The binder covered a largely helical surface of the ribonuclease VapC from Ruania, laying its β-strands across several helices and an adjoining proline-rich loop. The surface mixed aliphatic side chains with polar and charged ones.

The target sequence was: MIVVDTNVLSEPLRPSPDPLVLAWLAGHQQQIALTTISIAELLYGARRLPKGRGQSHLLAAIDQLVESAADRLYDFDRAAAASYASLRSERDRAGQPGATEDLMIAGICRVHHASLATRNGRDFLGCGLQLIDPWSPHTTQP

The starting binder, a 79-residue miniprotein, was: MLLSVTMIVFLPEKKEFRLANVEMPKETIREDALKMAREGAEKYKDDNPKIFISAFDKDGDLKGIVDVTNGELTDEYFN

A model of the two together, with the target as the first chain:
């Protein structure tokens, strides 16, 4: 399974989506997992829109995304919380603090033994993850 | 002026989705987008598809996405 971060997941919704990322998403759809962290970020983005049909359409699309991936939606549960705490402690000791949301996603990935697809793989170095950059499909190192 | 139009077809019963991205001239974008949505609806008619497509304003700026599952566009889609 490959967990996607919010940037990868939201690429189809951008003004000029990168065709490589769209092809990557389509080709890996059965291997893609979502996190409740990324869903929260998408819902927040939608809730910031003015109330009206535009907001309603985006909320409906997010609902369909969640329904289409319901068996591949990973929670920030107790095991992920323990993994997050360990990761954050290790990074703090190494003088390499990360964003809270990133380390929560990394914690989820470790619990599920999942790879992470992200544009910002440098932010996840040292988390023990296999990293994939859909914008640069040649390869990334763990 | 070409606009990058994205269509997302969700197939929730199959737990799948499809993506299409096509550059369309601003001047014909409503007709071209509607045609693409109708083709998607026909292609996946047996799969209960939910279809969303990029919407642009009169200046060519992205407004968001619109539910076009029935292959119909409302007046507000491209006002």
């Amino acid at each position: 399974m490959i967990v996607v971060d919010t940037n990868v997941l939201s690429e189809p919704l951008r003004p000029s989506p990168d065709p490589l990322v769209l092809a990557w998403l389509a080709g890996h759809q059965q291997q893609i997992a979502l996190t409740t962290i990324s869903i929260a970020e998408l819902l927040y983005g939608a809730r910031r829109l003015p109330k009206g049909r535009g907001q309603s359409h985006l909320l409906a699309a997010i609902d369909q995304l969640v329904e289409s991936a319901a068996d591949r939606l990973y929670d920030f549960d107790r095991a992920a919380a323990a993994s997050y705490a360990s990761l954050r402690s290790e990074r703090d000791r190494a003088g390499q603090p990360g964003a809270t949301e990133d380390l929560m996603i990394a914690g989820i990935c470790r619990v599920h033994h999942a790879s992470l697809a992200t544009r910002n793989g440098r932010d996840f170095l040292g988390c023990g993850l296999q990293l994939i950059d859909p914008w640069s499909p040649h390869t990334t190192q763990p | 002026m070409l606009l990058s139009v994205t269509m997302i077809v969700f197939l929730p019963e199959k737990k799948e989705f499809r993506l299409a991205n096509v550059e369309m001239p601003k001047e014909t974008i409503r007709e071209d987008a509607l045609k693409m949505a109708r083709e998607g609806a026909e292609k996946y008619k047996d799969d209960n598809p939910k279809i969303f497509i990029s919407a642009f304003d009169k200046d060519g700026d992205l407004k968001g996405i619109v539910d076009v599952t029935n292959g119909e566009l409302t007046d507000e889609y491209f006002n």

All structures, and the effect of every mutation, were computed rather than measured. Each variant was built on the current lead, initially the starting design, and compared with it. Mutated residues always belong to the binder, and their contact partners to the target.

The first variant changed phenylalanine 52 to leucine and valine 66 to proline. Phe52 had rested on Ala60, Ala61 and Gln64, and Val66 on His57. The modelled interaction became much weaker. Leu52 reached only His57 and Ala61, Pro66 had no steady partner, and the binder's Asp67 lost its backbone hydrogen bond to His57. Leucine probably covered the helix less fully, while proline, lacking an amide hydrogen, may have disturbed its strand.

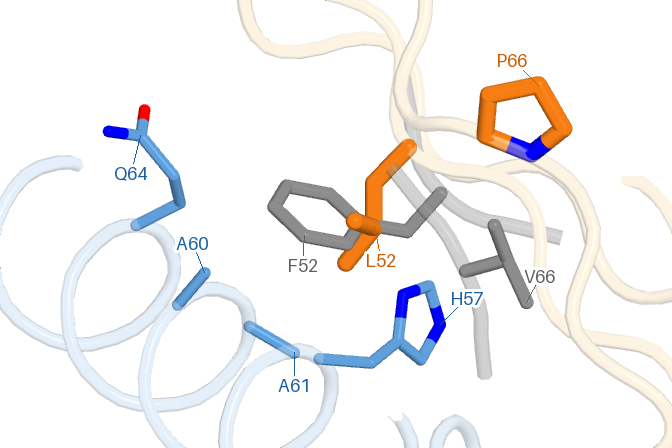
Phenylalanine 52 to leucine and valine 66 to proline near target His57, Ala60, Ala61 and Gln64, with old side chains gray, new ones orange and target residues blue. Throughout, dashed lines are the polar contacts of just the one model drawn; the discussion ignores those that don't recur across predictions.

Next came lysine 14 to arginine, in a loop with no steady target contact, and arginine 18 to alanine, where the old side chain grazed Gln29. The modelled interaction was essentially unchanged, and the starting design was kept. Neither new residue engaged the target, suggesting that both positions were peripheral.

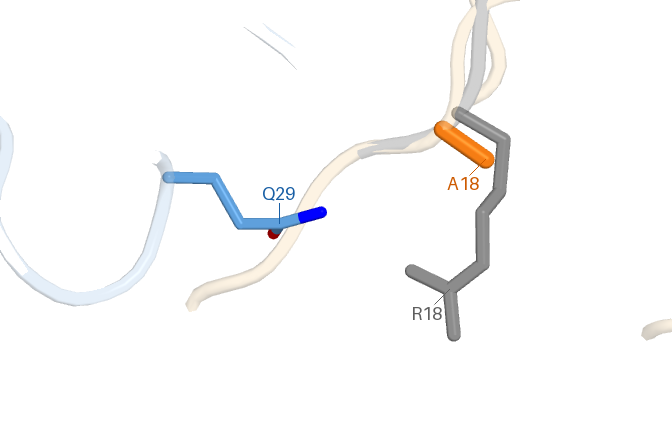
Arginine 18 to alanine beside target Gln29.

Glutamate 16 to methionine was combined with isoleucine 65 to leucine. Glu16 had brushed Gln29, Gln30 and Ser68, while Ile65 lay against Leu13 and Leu58. This pair weakened the modelled interaction. Met16 remained marginal, Leu65 kept only Leu13, and the binder's Glu76 no longer lay against Arg53. Leucine's different branching may have fitted the hydrophobic patch less well.

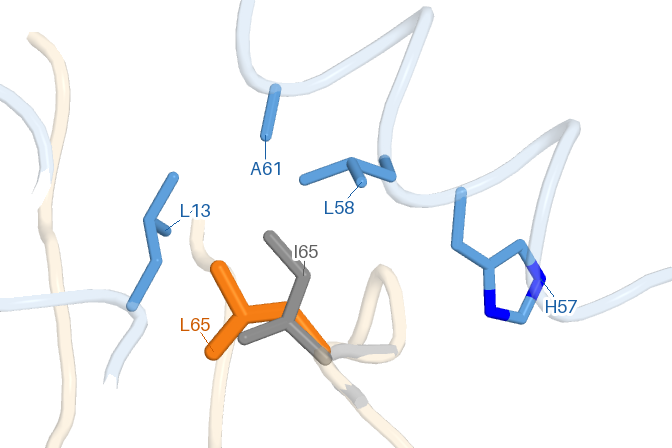
Isoleucine 65 to leucine among target Leu13, His57, Leu58 and Ala61.

Another variant changed phenylalanine 10 to asparagine and valine 66 to threonine, replacing side chains that touched Gln64 and Leu65, and His57, respectively. The modelled interaction was far weaker. The binder could not be placed reliably, so no new contacts could be read. Both mutations made nonpolar contact residues polar, plausibly reducing hydrophobic burial.

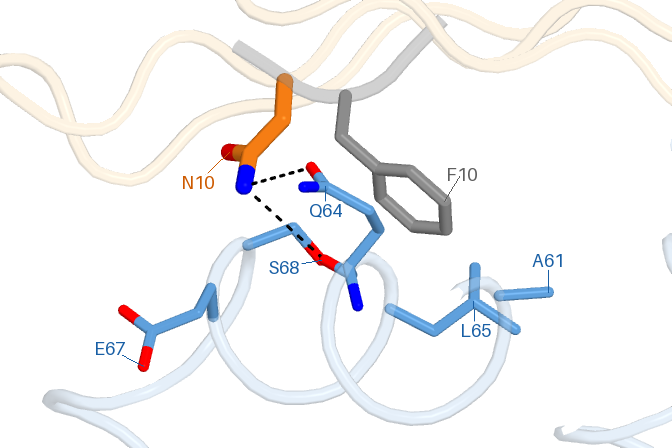
Phenylalanine 10 to asparagine near target Gln64 and Leu65.

Lysine 15 to arginine and phenylalanine 17 to serine both fell in the second strand. Lys15 had touched Asp71 and formed a backbone hydrogen bond with Arg72; Phe17 had covered Leu25 and Gln29, with a backbone hydrogen bond to the latter. The modelled interaction grew stronger, and this variant became the current lead. Arg15 hydrogen-bonded to the backbone of the target's Glu67, and Ser17 kept the bond to Gln29 despite losing the ring's contacts. Elsewhere, the binder's Ser4 gained a hydrogen bond to the Pro15 backbone and its Phe52 reached His57. Arginine's reach and multiple hydrogen-bond donors may have helped, although its effect was not isolated.

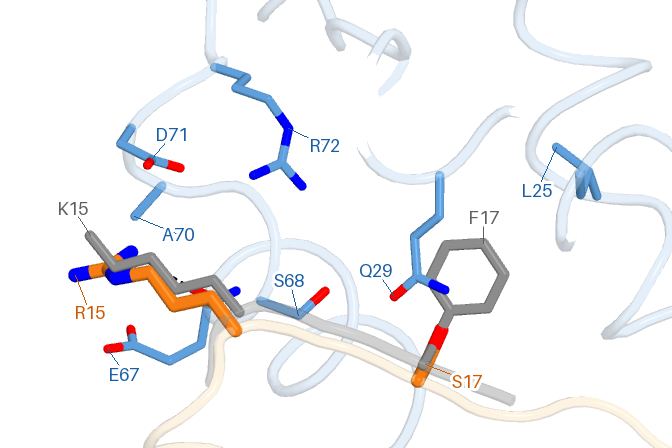
Lysine 15 to arginine and phenylalanine 17 to serine near target Leu25, Gln29, Glu67, Asp71 and Arg72.

On this lead, arginine 15 to histidine was paired with phenylalanine 52 to valine. Arg15 had bonded to the target's Glu67 backbone, and Phe52 had spanned His57, Ala60, Ala61 and Gln64. The modelled interaction weakened sharply, leaving the binding arrangement uncertain. Both replacements were shorter and may have fallen short of their partners.

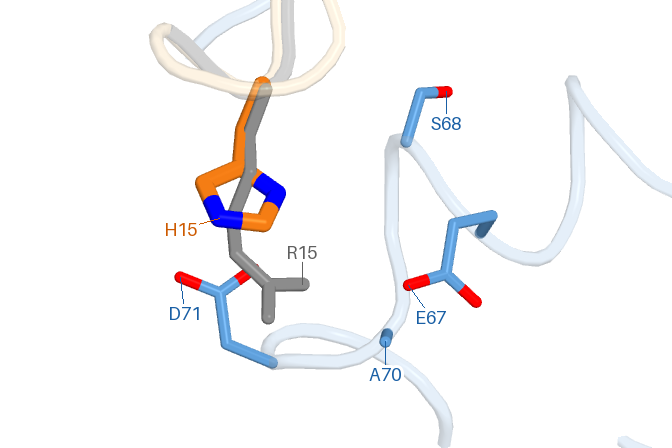
Arginine 15 to histidine, overlaid on the earlier design's pose, near target Glu67, Ser68 and Asp71.

Serine 4 to arginine and phenylalanine 56 to methionine altered two neighbours of the target's Pro15: Ser4 had bonded to its backbone, and Phe56 had lain against it. A much weaker modelled interaction resulted, with no trustworthy placement of the binder. Arginine may have crowded the loop, and methionine lacked the flat aromatic face that often suits proline.

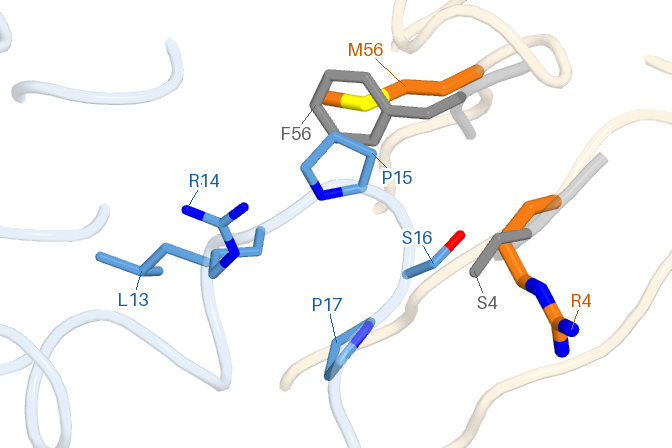
Serine 4 to arginine and phenylalanine 56 to methionine beside the target loop around Pro15.

In the third strand, lysine 50 to arginine accompanied phenylalanine 56 to leucine. The old residues had contacted Gln64 and Pro15, respectively. The modelled interaction became far weaker. Arg50 still met Gln64, but Leu56 only skimmed Leu13, Arg14 and Pro15, and the binder lost its hydrogen bonds from Ser4 to Pro15 and from Asp67 to His57. Poorer coverage of the loop was a plausible cause.

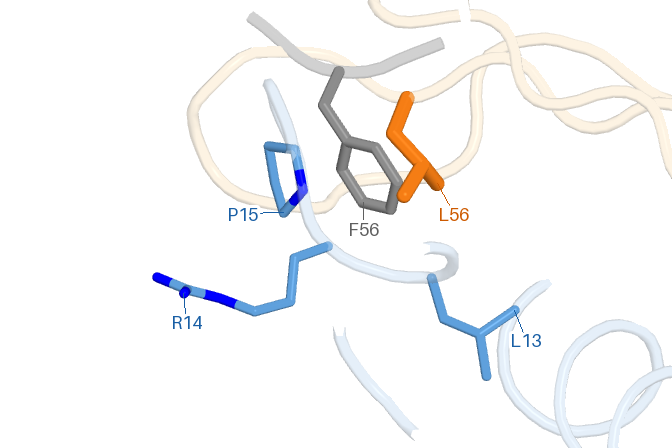
Phenylalanine 56 to leucine near target Leu13, Arg14 and Pro15.

Phenylalanine 10 to leucine and lysine 50 to tyrosine changed two residues that shared Gln64, with Phe10 also touching Leu65. The modelled interaction weakened. Both replacements retained the same partners, so the contacts did not explain the loss.

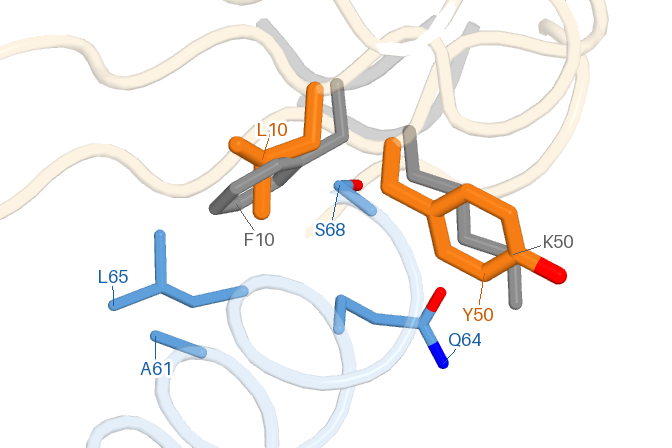
Phenylalanine 10 to leucine and lysine 50 to tyrosine near target Gln64 and Leu65.

Glutamate 16 to aspartate was tested with phenylalanine 52 to arginine. Glu16 had only grazed Gln29 and Gln30, whereas Phe52 had covered the helix from His57 to Gln64. Here the modelled interaction was considerably weaker. Asp16 stayed marginal. Arg52 hydrogen-bonded to His57 and touched Ala61 but left Ala60 and Gln64, and the binder's Lys50 also lost Gln64. A flexible, charged side chain seemed a poor substitute for a ring over the alanines.

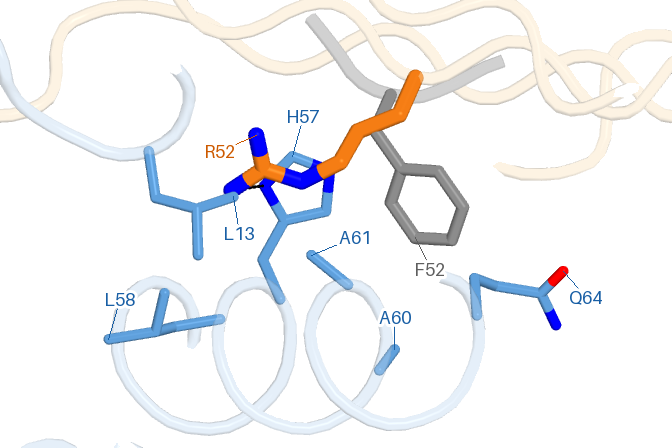
Phenylalanine 52 to arginine among target His57, Ala60, Ala61 and Gln64.

Arginine 15 to methionine and phenylalanine 56 to leucine replaced the residues that met the target's Glu67 backbone and Pro15, respectively. The modelled interaction weakened greatly, and the binder's position became unreliable. Methionine's side chain could not donate arginine's hydrogen bond, and leucine may again have covered the proline poorly.

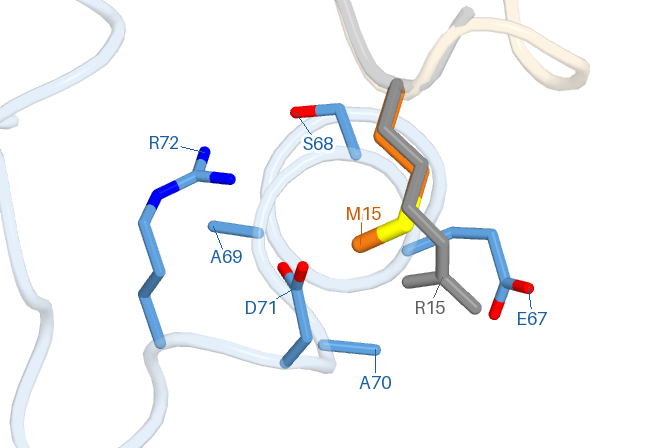
Arginine 15 to methionine, overlaid on the earlier design's pose, near target Glu67, Asp71 and Arg72.

In the first strand, isoleucine 8 to methionine joined phenylalanine 10 to threonine. Ile8 had rested on Pro12, and Phe10 on Gln64 and Leu65. The outcome was a far weaker modelled interaction. Met8 moved to Ala61 and Leu65, Thr10 kept only Gln64, and the binder's Leu19 lost Leu22. Methionine may have shifted toward the space vacated by the ring, at the expense of Pro12.

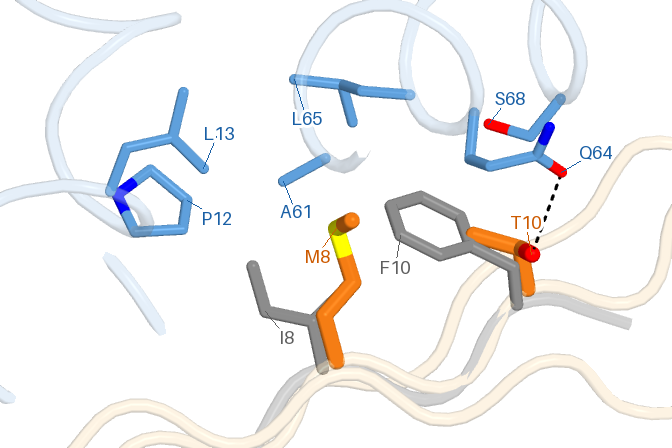
Isoleucine 8 to methionine and phenylalanine 10 to threonine near target Pro12, Ala61, Gln64 and Leu65.

Serine 4 to glycine and serine 54 to aspartate changed residues that hydrogen-bonded to the Pro15 backbone and His57, respectively. The modelled interaction grew much weaker, and no dependable complex emerged. The loss of both hydroxyls, or a new charge beside His57, could have been responsible.

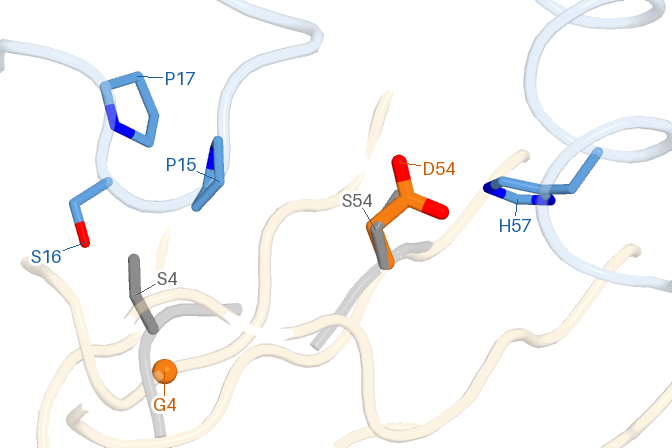
Serine 4 to glycine and serine 54 to aspartate, overlaid on the earlier design's pose, near target Pro15 and His57.

Asparagine 21 to arginine was combined with leucine 62 to alanine. Asn21 had contacted Pro17, while Leu62 lightly touched Gly54. The modelled interaction was much weaker. Arg21 bonded to the Pro17 backbone and touched Pro17 and Pro19, and Ala62 remained marginal, but the binder's Ser4 and Phe56 both lost Pro15. The new contacts apparently did not compensate for that loss.

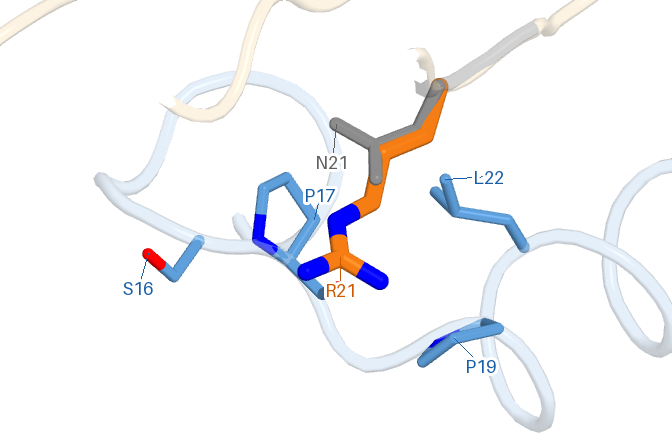
Asparagine 21 to arginine beside target Pro17 and Pro19.

Phenylalanine 10 to methionine came with glycine 60 to glutamate. Phe10 had lain against Gln64 and Leu65, and Gly60, in a loop, had just brushed Pro15. The modelled interaction weakened substantially. Met10 kept both partners and Glu60 rested on Pro15, so the contacts offered no explanation, though losing the ring or the glycine's flexibility might have mattered.

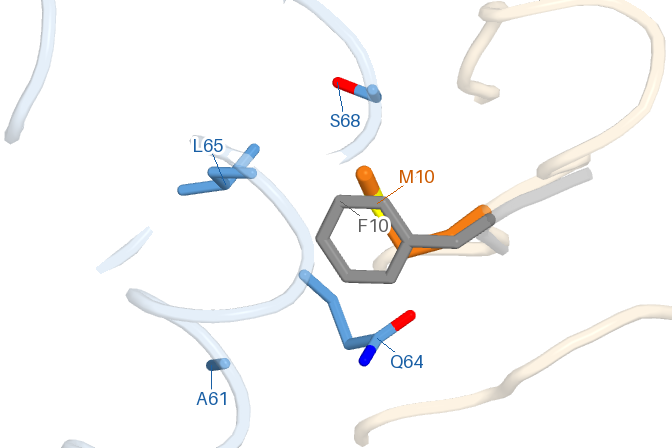
Phenylalanine 10 to methionine near target Gln64 and Leu65.

Serine 17 to phenylalanine was paired with aspartate 67 to glutamate. Ser17 had made a backbone hydrogen bond to Gln29, and Asp67 a hydrogen bond to His57. The modelled interaction became stronger, making this variant the current lead. Phe17 kept its bond and again covered Leu25 and Gln29, the binder's Glu67 both bonded to and lay against His57, and its Arg15 gained Ser68. The restored ring and longer acid probably added contact area, although their contributions could not be separated.

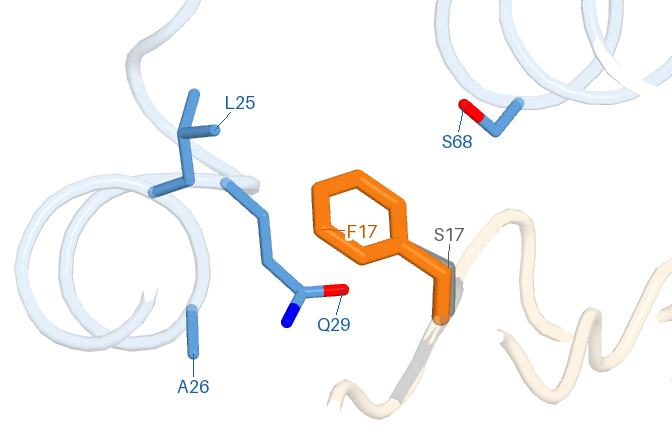
Serine 17 to phenylalanine near target Leu25 and Gln29.

This was the best design overall, with a confidently modelled interface and a predicted interaction far stronger than at the start. Its net changes were just lysine 15 to arginine and aspartate 67 to glutamate.

Its sequence was: MLLSVTMIVFLPEKREFRLANVEMPKETIREDALKMAREGAEKYKDDNPKIFISAFDKDGDLKGIVEVTNGELTDEYFN

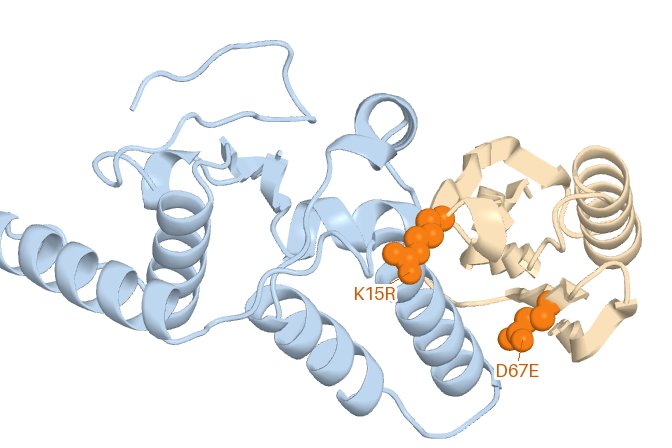
The final complex, with the target pale blue, the binder pale orange and side chains that differ from the start as orange spheres.

The predictions favored aromatic rings at binder positions 10, over Gln64 and Leu65; 52, over His57, Ala60, Ala61 and Gln64; and 56, against Pro15. Every variant replacing one of these was predicted to bind more weakly, though each carried a second mutation. The binder's Ile8, Leu19 and Ile65 added aliphatic contacts, and its Phe17 covered Leu25, although a lead had tolerated serine there.

Among polar residues, the predictions favored a long basic side chain at binder position 15, where arginine finally formed a salt bridge with Asp71, small hydroxyls at 4 and 54 for the Pro15 backbone and His57, and glutamate at 67, also for His57. The binder's Asp75 supplied a salt bridge to Arg53. The modelling argued against exchanging the three core rings for aliphatic or polar side chains, putting proline in the fourth strand, or gaining peripheral contacts at the cost of those with the target's Pro15.